# Side-chain replacements in a nanobody against a phage tail assembly protein

A tyrosine on one helix of the Paenibacillus phage tail assembly protein touches all three binding loops (CDRs) of the nanobody examined here. Because the structures are models, every effect on binding described below is a prediction.

Target sequence: MEIKLVIDKKEKTFTVPFVSARMLRKSVEFSKTRNTSDLSPEDLDEMADYTVDLFGAQFTRDNVYDGLSSHEFIPTVMYLMNAAVSKVNDDAGGNEDPNVRARA

Starting nanobody sequence: QVQLQESGGGLVQPGGSLRLSCAASGRTSGSVAMSWFRQAPGKEREFVAVAFRLFGMTFYADSVQGRFTVSRDDAKNTVYLQMNSLKPEDTAVYYCAISTAGGHFRYYDYWGQGTQVTVSA

Computed backbone of the complex, before any changes:
Amino acid sequence: MEIKLVIDKKEKTFTVPFVSARMLRKSVEFSKTRNTSDLSPEDLDEMADYTVDLFGAQFTRDNVYDGLSSHEFIPTVMYLMNAAVSKVNDDAGGNEDPNVRARA
Amino acid sequence: QVQLQESGGGLVQPGGSLRLSCAASGRTSGSVAMSWFRQAPGKEREFVAVAFRLFGMTFYADSVQGRFTVSRDDAKNTVYLQMNSLKPEDTAVYYCAISTAGGHFRYYDYWGQGTQVTVSA
């Protein structure tokens, strides 16, 4: 799972080192309590903060807001929320290959 | 390997409707996002709509909001695009695409061959 942000006029790539159960809970909570077709400024702040927390604070809220184009922000965070839950399900579903070295 | 097959394109009058389908075959268990893109002659490919796997999440380009509806049937690994109130500017080749959990929203892992939609009087 990764994100590309423009920081200091350069595109930088970050990866998620670890998806915690707290992030899973935040994804589920957001999806059940918000209408994703009618988001408030406070909802956008929560989405940006979710992204920062998911990536272990490798960047700031301002980096998220300034590093993504206006029409990419919402679908990028929706993707991350869905991917975080899907990754947990894949791990729990026994889809692990003993030879997989994803954490190398 | 995932293979995508679009269907349902054709010629339609302005104000008419079409329903596109895109069936995915192969290893699709990791699908997170199933999307539609379109490309008109001489223009860049543009995003149309996305259906995310969880929680009924969908997102639309401004140009199609309120006229198009994206949905997915995960049991059939199929994404649909219901296109209503069609306009001549909707004329394009429509492509479906899939992104997986190991990917990135801007980079879709698999693309279909496309289906032509023509809206003319």

Residues are numbered sequentially along each chain, without an antibody numbering scheme. The tyrosine is target Y79. Binder V32 in CDR1, F52 in CDR2 and F105 in CDR3 rest against it, and the CDR3 backbone hydrogen-bonds to it. CDR2 also covers neighboring helical surface, while CDR3 reaches the target's N-terminal strand. Each variant is built on and compared with the current lead, initially the starting design.

## 1. S99Y

The CDR3 replacement S99Y is computed to be unfavorable. Binder S99 only grazes target Y79, and with tyrosine in its place the complex cannot be modeled with confidence. A large ring may not fit here, although no reliable contacts are available to confirm this.

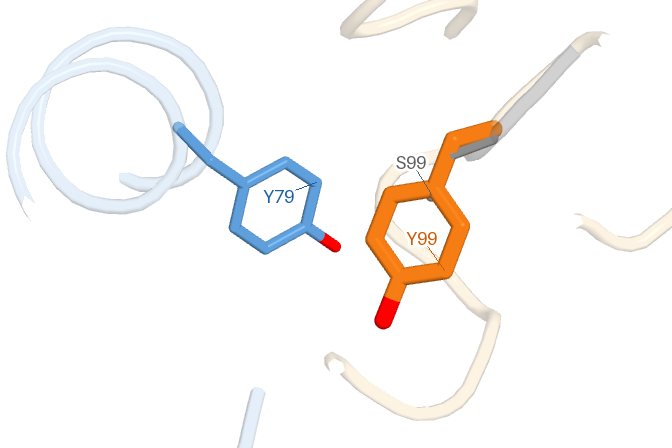
S99Y is overlaid on the earlier pose near target Y79, with the old side chain gray, the new one orange and target residues blue. In every panel, a dashed line is a polar contact in that particular model; the text goes by what most predictions agree on, which may be fewer bonds.

## 2. F59A

For F59A, in CDR2, the predicted effect is negative. The phenylalanine lies against target I74 and P75, a nonpolar patch that alanine's methyl group could hardly cover. The variant has no dependable pose, so lost packing is an inferred cause.

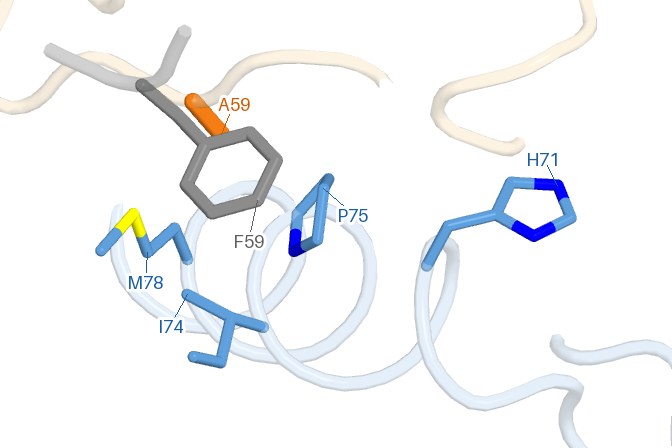
F59A is shown with target H71, I74, P75 and M78.

## 3. F105W

Replacing F105 with tryptophan in CDR3 is computed to be roughly neutral. Like phenylalanine, it contacts target P75 and Y79, and it adds packing and hydrogen bonding with target E72 and T76. However, the pose shifts and binder T100 loses its backbone hydrogen bond to target Y79. The gains and the loss may cancel, and F105 is retained.

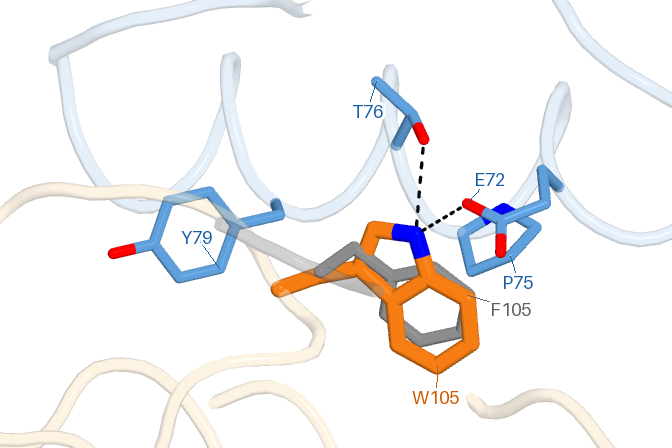
F105W appears beside target E72, P75, T76 and Y79.

## 4. F59L

Leucine at CDR2 position 59, F59L, has a negative predicted effect. As with alanine, no reliable pose emerges. Since leucine is also hydrophobic, the patch at target I74 and P75 may need the breadth or flatness of an aromatic ring.

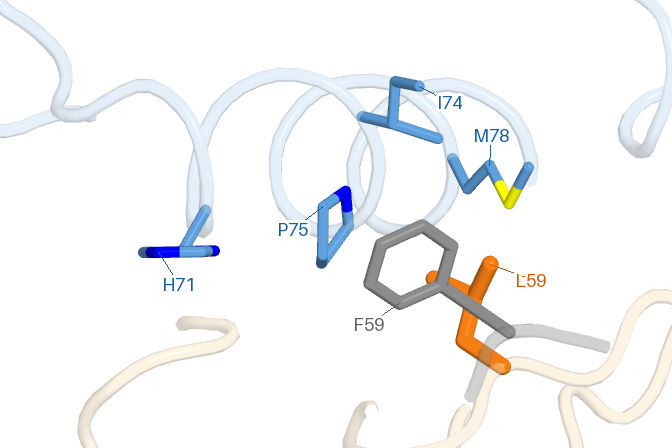
F59L is drawn with target H71, I74, P75 and M78.

## 5. A101V and H104A

Together, the CDR3 replacements A101V and H104A are computed to be favorable. Binder V101 keeps the backbone hydrogen bond to target Y79, and its larger nonpolar side chain reaches target K87. Binder A104 gives up the histidine's packing against target E2 and only brushes E2 and Y79. Added packing or a less crowded loop could be responsible, but neither replacement is tested alone. Both enter the current lead.

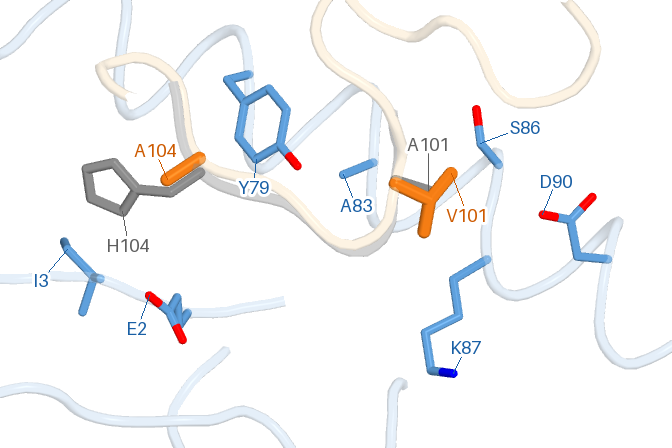
A101V and H104A are shown among target E2, I3, Y79, A83, S86, K87 and D90.

## 6. M57Q

The predicted effect of M57Q, in CDR2, is negative. Methionine contacts target T36 and M78 in the current lead, whereas glutamine keeps M78 and hydrogen-bonds to target N82. Nearby, binder F55 loses contact with target S27 and V85. The new polar bond apparently fails to compensate for the disturbed packing.

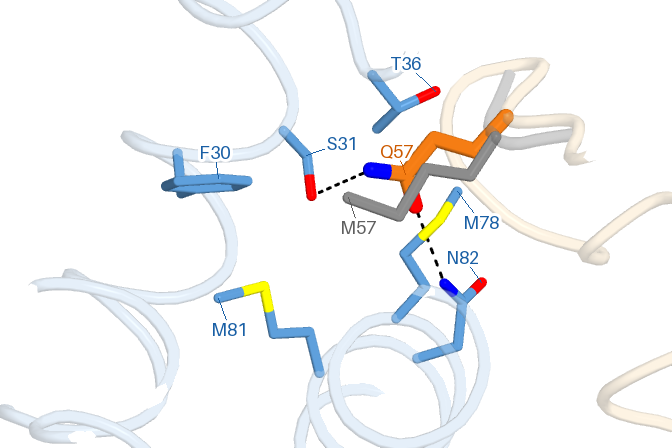
M57Q is seen with target F30, S31, T36, M78, M81 and N82.

## 7. F55Y

Adding a hydroxyl through F55Y, also in CDR2, is computed to be unfavorable. Both rings sit against target S27, V28, S31 and V85, and tyrosine adds a hydrogen bond to S27. The pose shifts, and the backbone of binder R53 gains a hydrogen bond to target N82. These gains do not explain the outcome, though burying a hydroxyl in a partly nonpolar site may carry a cost.

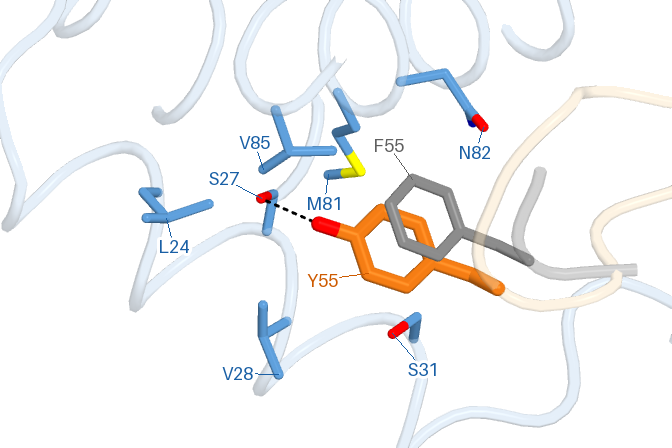
F55Y is shown with target L24, S27, V28, S31, M81, N82 and V85.

## 8. F105I

With F105I in CDR3, the predicted effect is negative. Isoleucine touches target T76 but loses the phenylalanine's contacts with target P75 and Y79. Tryptophan preserves those contacts and is tolerated, which suggests that an aromatic face spans this surface better than a short, branched chain.

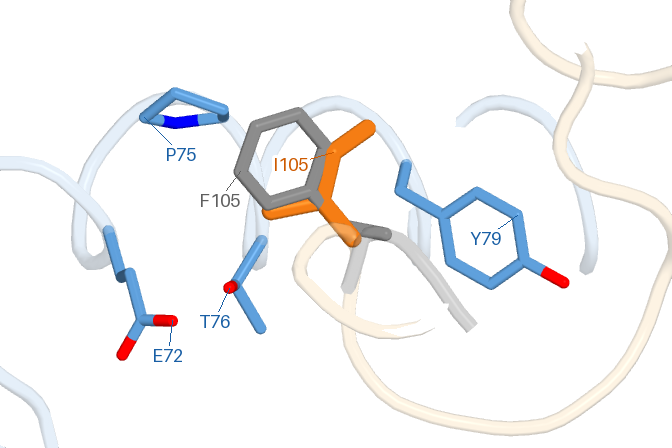
F105I appears with target E72, P75, T76 and Y79.

## 9. L54Y

The CDR2 replacement L54Y is computed to be strongly favorable. In the current lead, leucine packs against target V85 and makes a backbone hydrogen bond to target N82. Tyrosine preserves both, extends its packing to target N82 and S86, and hydrogen-bonds to S86. A broad ring with a polar tip probably suits this mixed stretch of helix. Y54 joins the current lead.

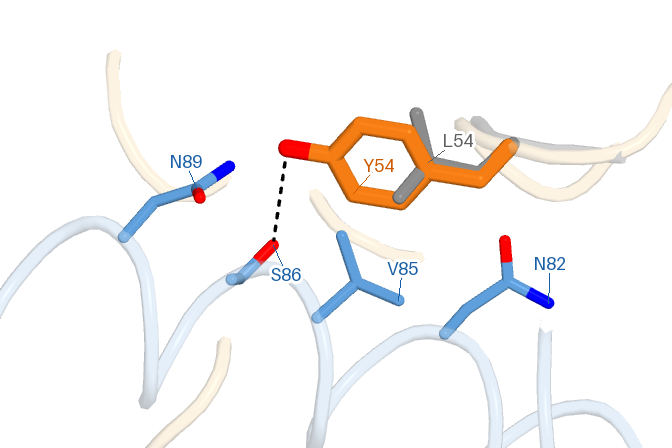
L54Y is drawn beside target N82, V85, S86 and N89.

## 10. Y107D

For Y107D, in CDR3, the predicted effect is positive. Tyrosine rests against target K4, whereas aspartate forms a salt bridge with it, despite lying near the like charge of target E2. The pose shifts, and binder S99 settles against target Y79. Binder V101 and G103 also form backbone-to-backbone hydrogen bonds with target M1 and E2, respectively. The charge pair may help align the loop with the target's N terminus. D107 is carried forward.

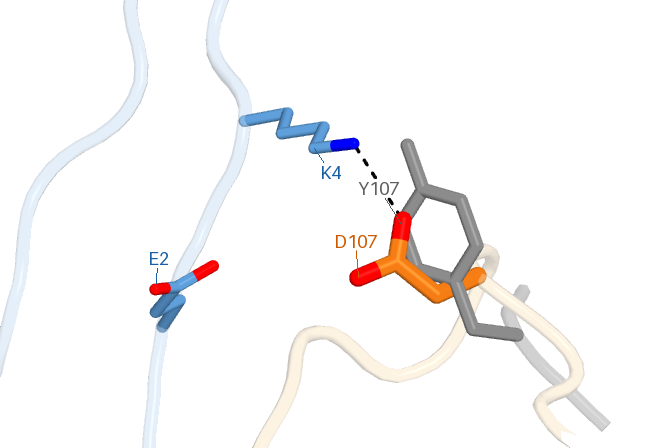
Y107D is shown with target E2 and K4.

## 11. F55S and G102F

Combining F55S in CDR2 with G102F in CDR3 is computed to be strongly unfavorable. In the current lead, binder F55 contacts target S27, V28, S31 and V85, and its backbone hydrogen-bonds to target R101. Binder G102 lightly touches target M1 and E2. The variant yields no trustworthy pose. Serine could leave a cavity, and phenylalanine could crowd or stiffen CDR3, but the two effects cannot be separated.

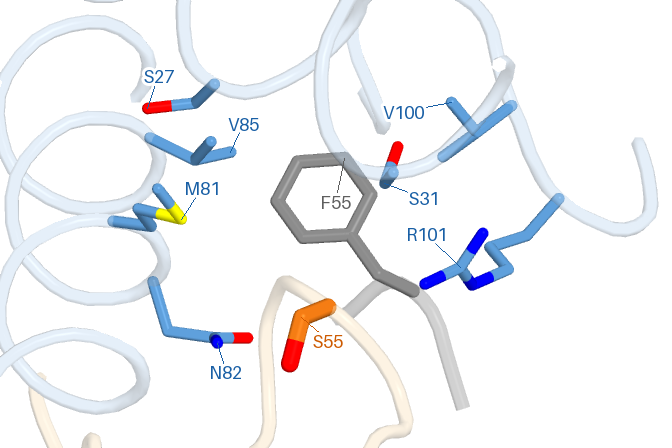
F55S is overlaid on the earlier pose with target S27, S31, M81, N82, V85, V100 and R101.

## 12. M57I

The CDR2 replacement M57I has a large negative predicted effect. Methionine now contacts target S31 and M78, while isoleucine keeps only M78. In the shifted pose, binder A33 meets target Y79 and binder R53 hydrogen-bonds to target N82 and S86. Against these gains, binder F52 leaves target P75, binder F55 leaves target S27, and binder R106 loses its salt bridge to target E11. Considered alongside glutamine, this suggests a need for a side chain that is both flexible and nonpolar.

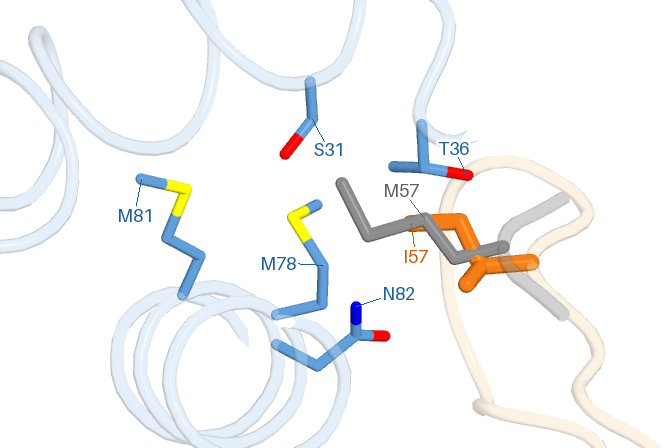
M57I appears among target S31, T36, M78, M81 and N82.

## 13. S99E

Glutamate at CDR3 position 99, S99E, is computed to be unfavorable. It contacts target Y79 as serine does, but the interface loosens elsewhere. Binder M57 leaves target S31, binder V101 loses its backbone bond to target M1, and binder R106 no longer pairs with target E11. Both larger residues tried here fare poorly, so space may be limited.

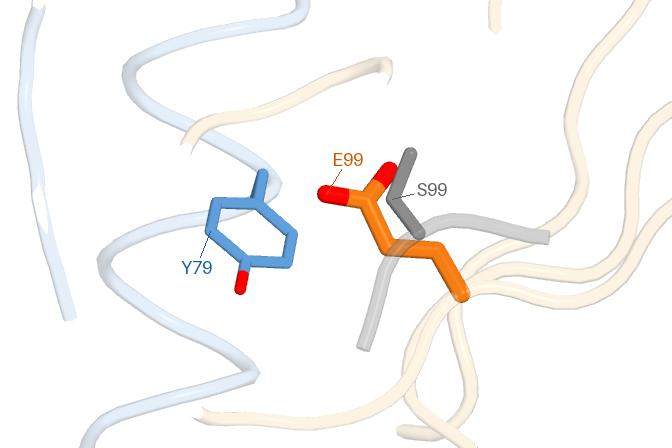
S99E is shown next to target Y79.

## 14. A33L

In CDR1, the predicted effect of A33L is negative. Leucine packs against target Y79, which alanine scarcely reaches, but the pose moves. Binder S99 loses its packing and binder T100 its backbone hydrogen bond with that tyrosine, and the bond between binder V101 and target M1 disappears. The added bulk seems to displace CDR3.

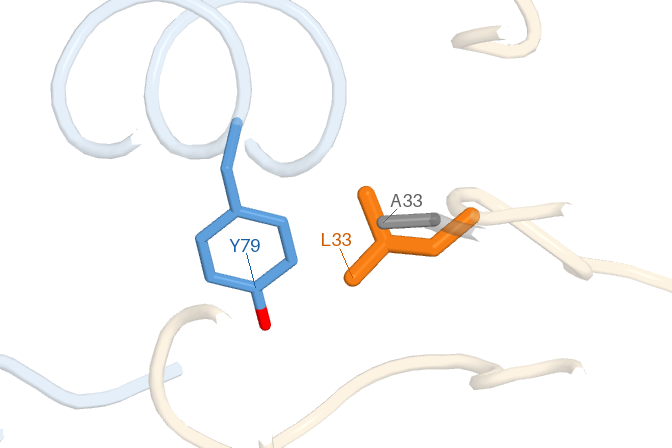
A33L is drawn beside target Y79.

## 15. D107S

The CDR3 replacement D107S is computed to be unfavorable. Serine removes the like-charge encounter with target E2, but it also forfeits the salt bridge to target K4 and makes no lasting contact. As the pose shifts, binder M57 leaves target S31 and binder V101 loses its bond to target M1. The attraction to K4 appears to outweigh the repulsion from E2.

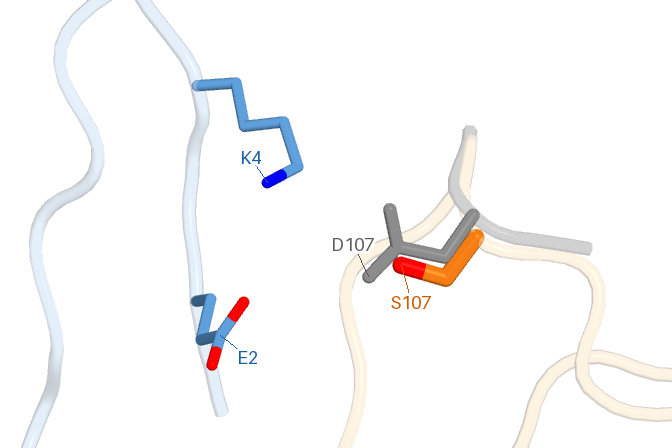
D107S appears with target E2 and K4.

## 16. D107N

At the same position, D107N has a negative predicted effect. Asparagine hydrogen-bonds to target E2 instead of pairing with target K4, and the shifted pose loses the same contacts with target S31 and M1. Because asparagine closely matches aspartate in shape, the negative charge is probably what matters.

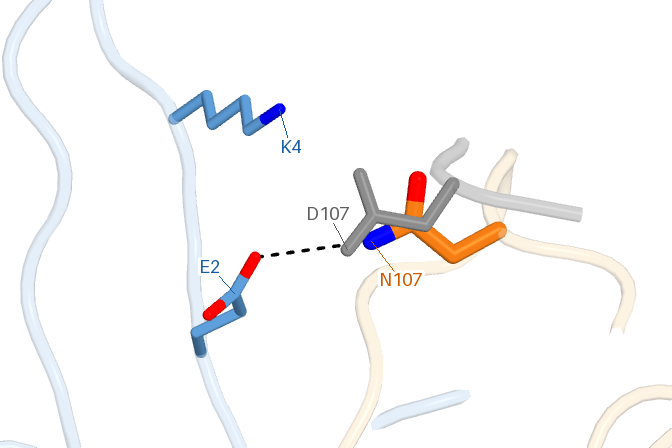
D107N is shown with target E2 and K4.

## 17. S99E and F105Y

The CDR3 pair S99E and F105Y is computed to be unfavorable. Binder E99 still contacts target Y79, and binder Y105 keeps the phenylalanine's packing against target P75, T76 and Y79. The pose shifts, and the contacts lost with target S31, M1 and E11 match those lost with S99E alone. Glutamate may therefore account for the result, leaving the effect of Y105 unresolved.

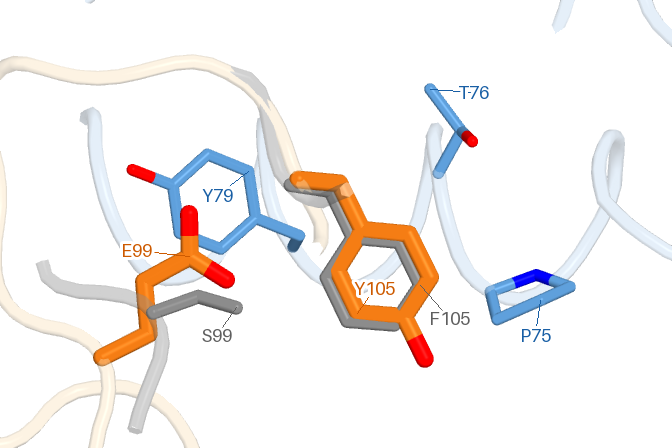
F105Y and S99E are seen with target P75, T76 and Y79.

## What the predictions favor

The best design is variant 10, which carries L54Y, A101V, H104A and Y107D. It is computed to be far more favorable than the starting design, and its interface is modeled with confidence.

Final nanobody sequence: QVQLQESGGGLVQPGGSLRLSCAASGRTSGSVAMSWFRQAPGKEREFVAVAFRYFGMTFYADSVQGRFTVSRDDAKNTVYLQMNSLKPEDTAVYYCAISTVGGAFRDYDYWGQGTQVTVSA

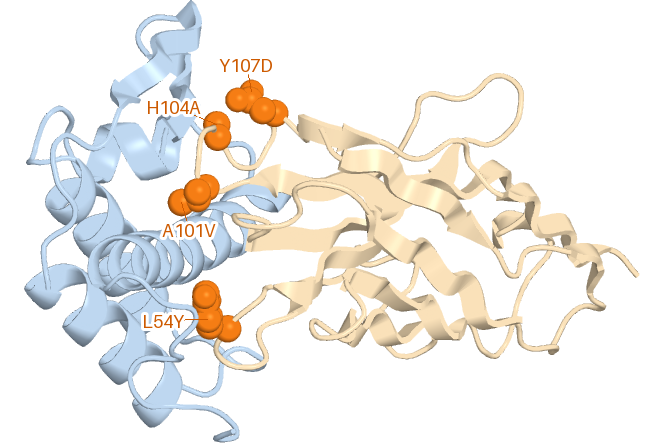
The final complex is shown with the target pale blue, the binder pale orange and side chains that differ from the start as orange spheres.

The predictions favor a binder that surrounds target Y79 without crowding it. Binder V32, F52 and F105 provide packing, while the backbone at T100 and G103 provides hydrogen bonds. Nearby positions 33 and 99 do best with their small alanine and serine. Position 105 appears to need an aromatic ring, with phenylalanine and tryptophan about equal.

Across the target's helices, the models favor tyrosine at binder position 54 against N82, V85 and S86, and phenylalanine at 55 against S27, V28, S31 and V85. Flexible, nonpolar methionine suits position 57 beside target M78, and phenylalanine suits 59 over target I74 and P75.

Near the target's N terminus, backbone pairing and complementary charge are favored. Binder V101 and A104 are supported only as a pair. Binder D107 supplies a negative charge for target K4, while binder R106, never varied, pairs with target E11 and E72.

The changes to avoid are added bulk at binder positions 33 and 99, loss of the ring at 59 or 105, a hydroxyl at 55, a polar or branched substitute at 57, and a neutral residue at 107. A new hydrogen bond alone does not ensure a predicted gain, particularly when established contacts are lost with it.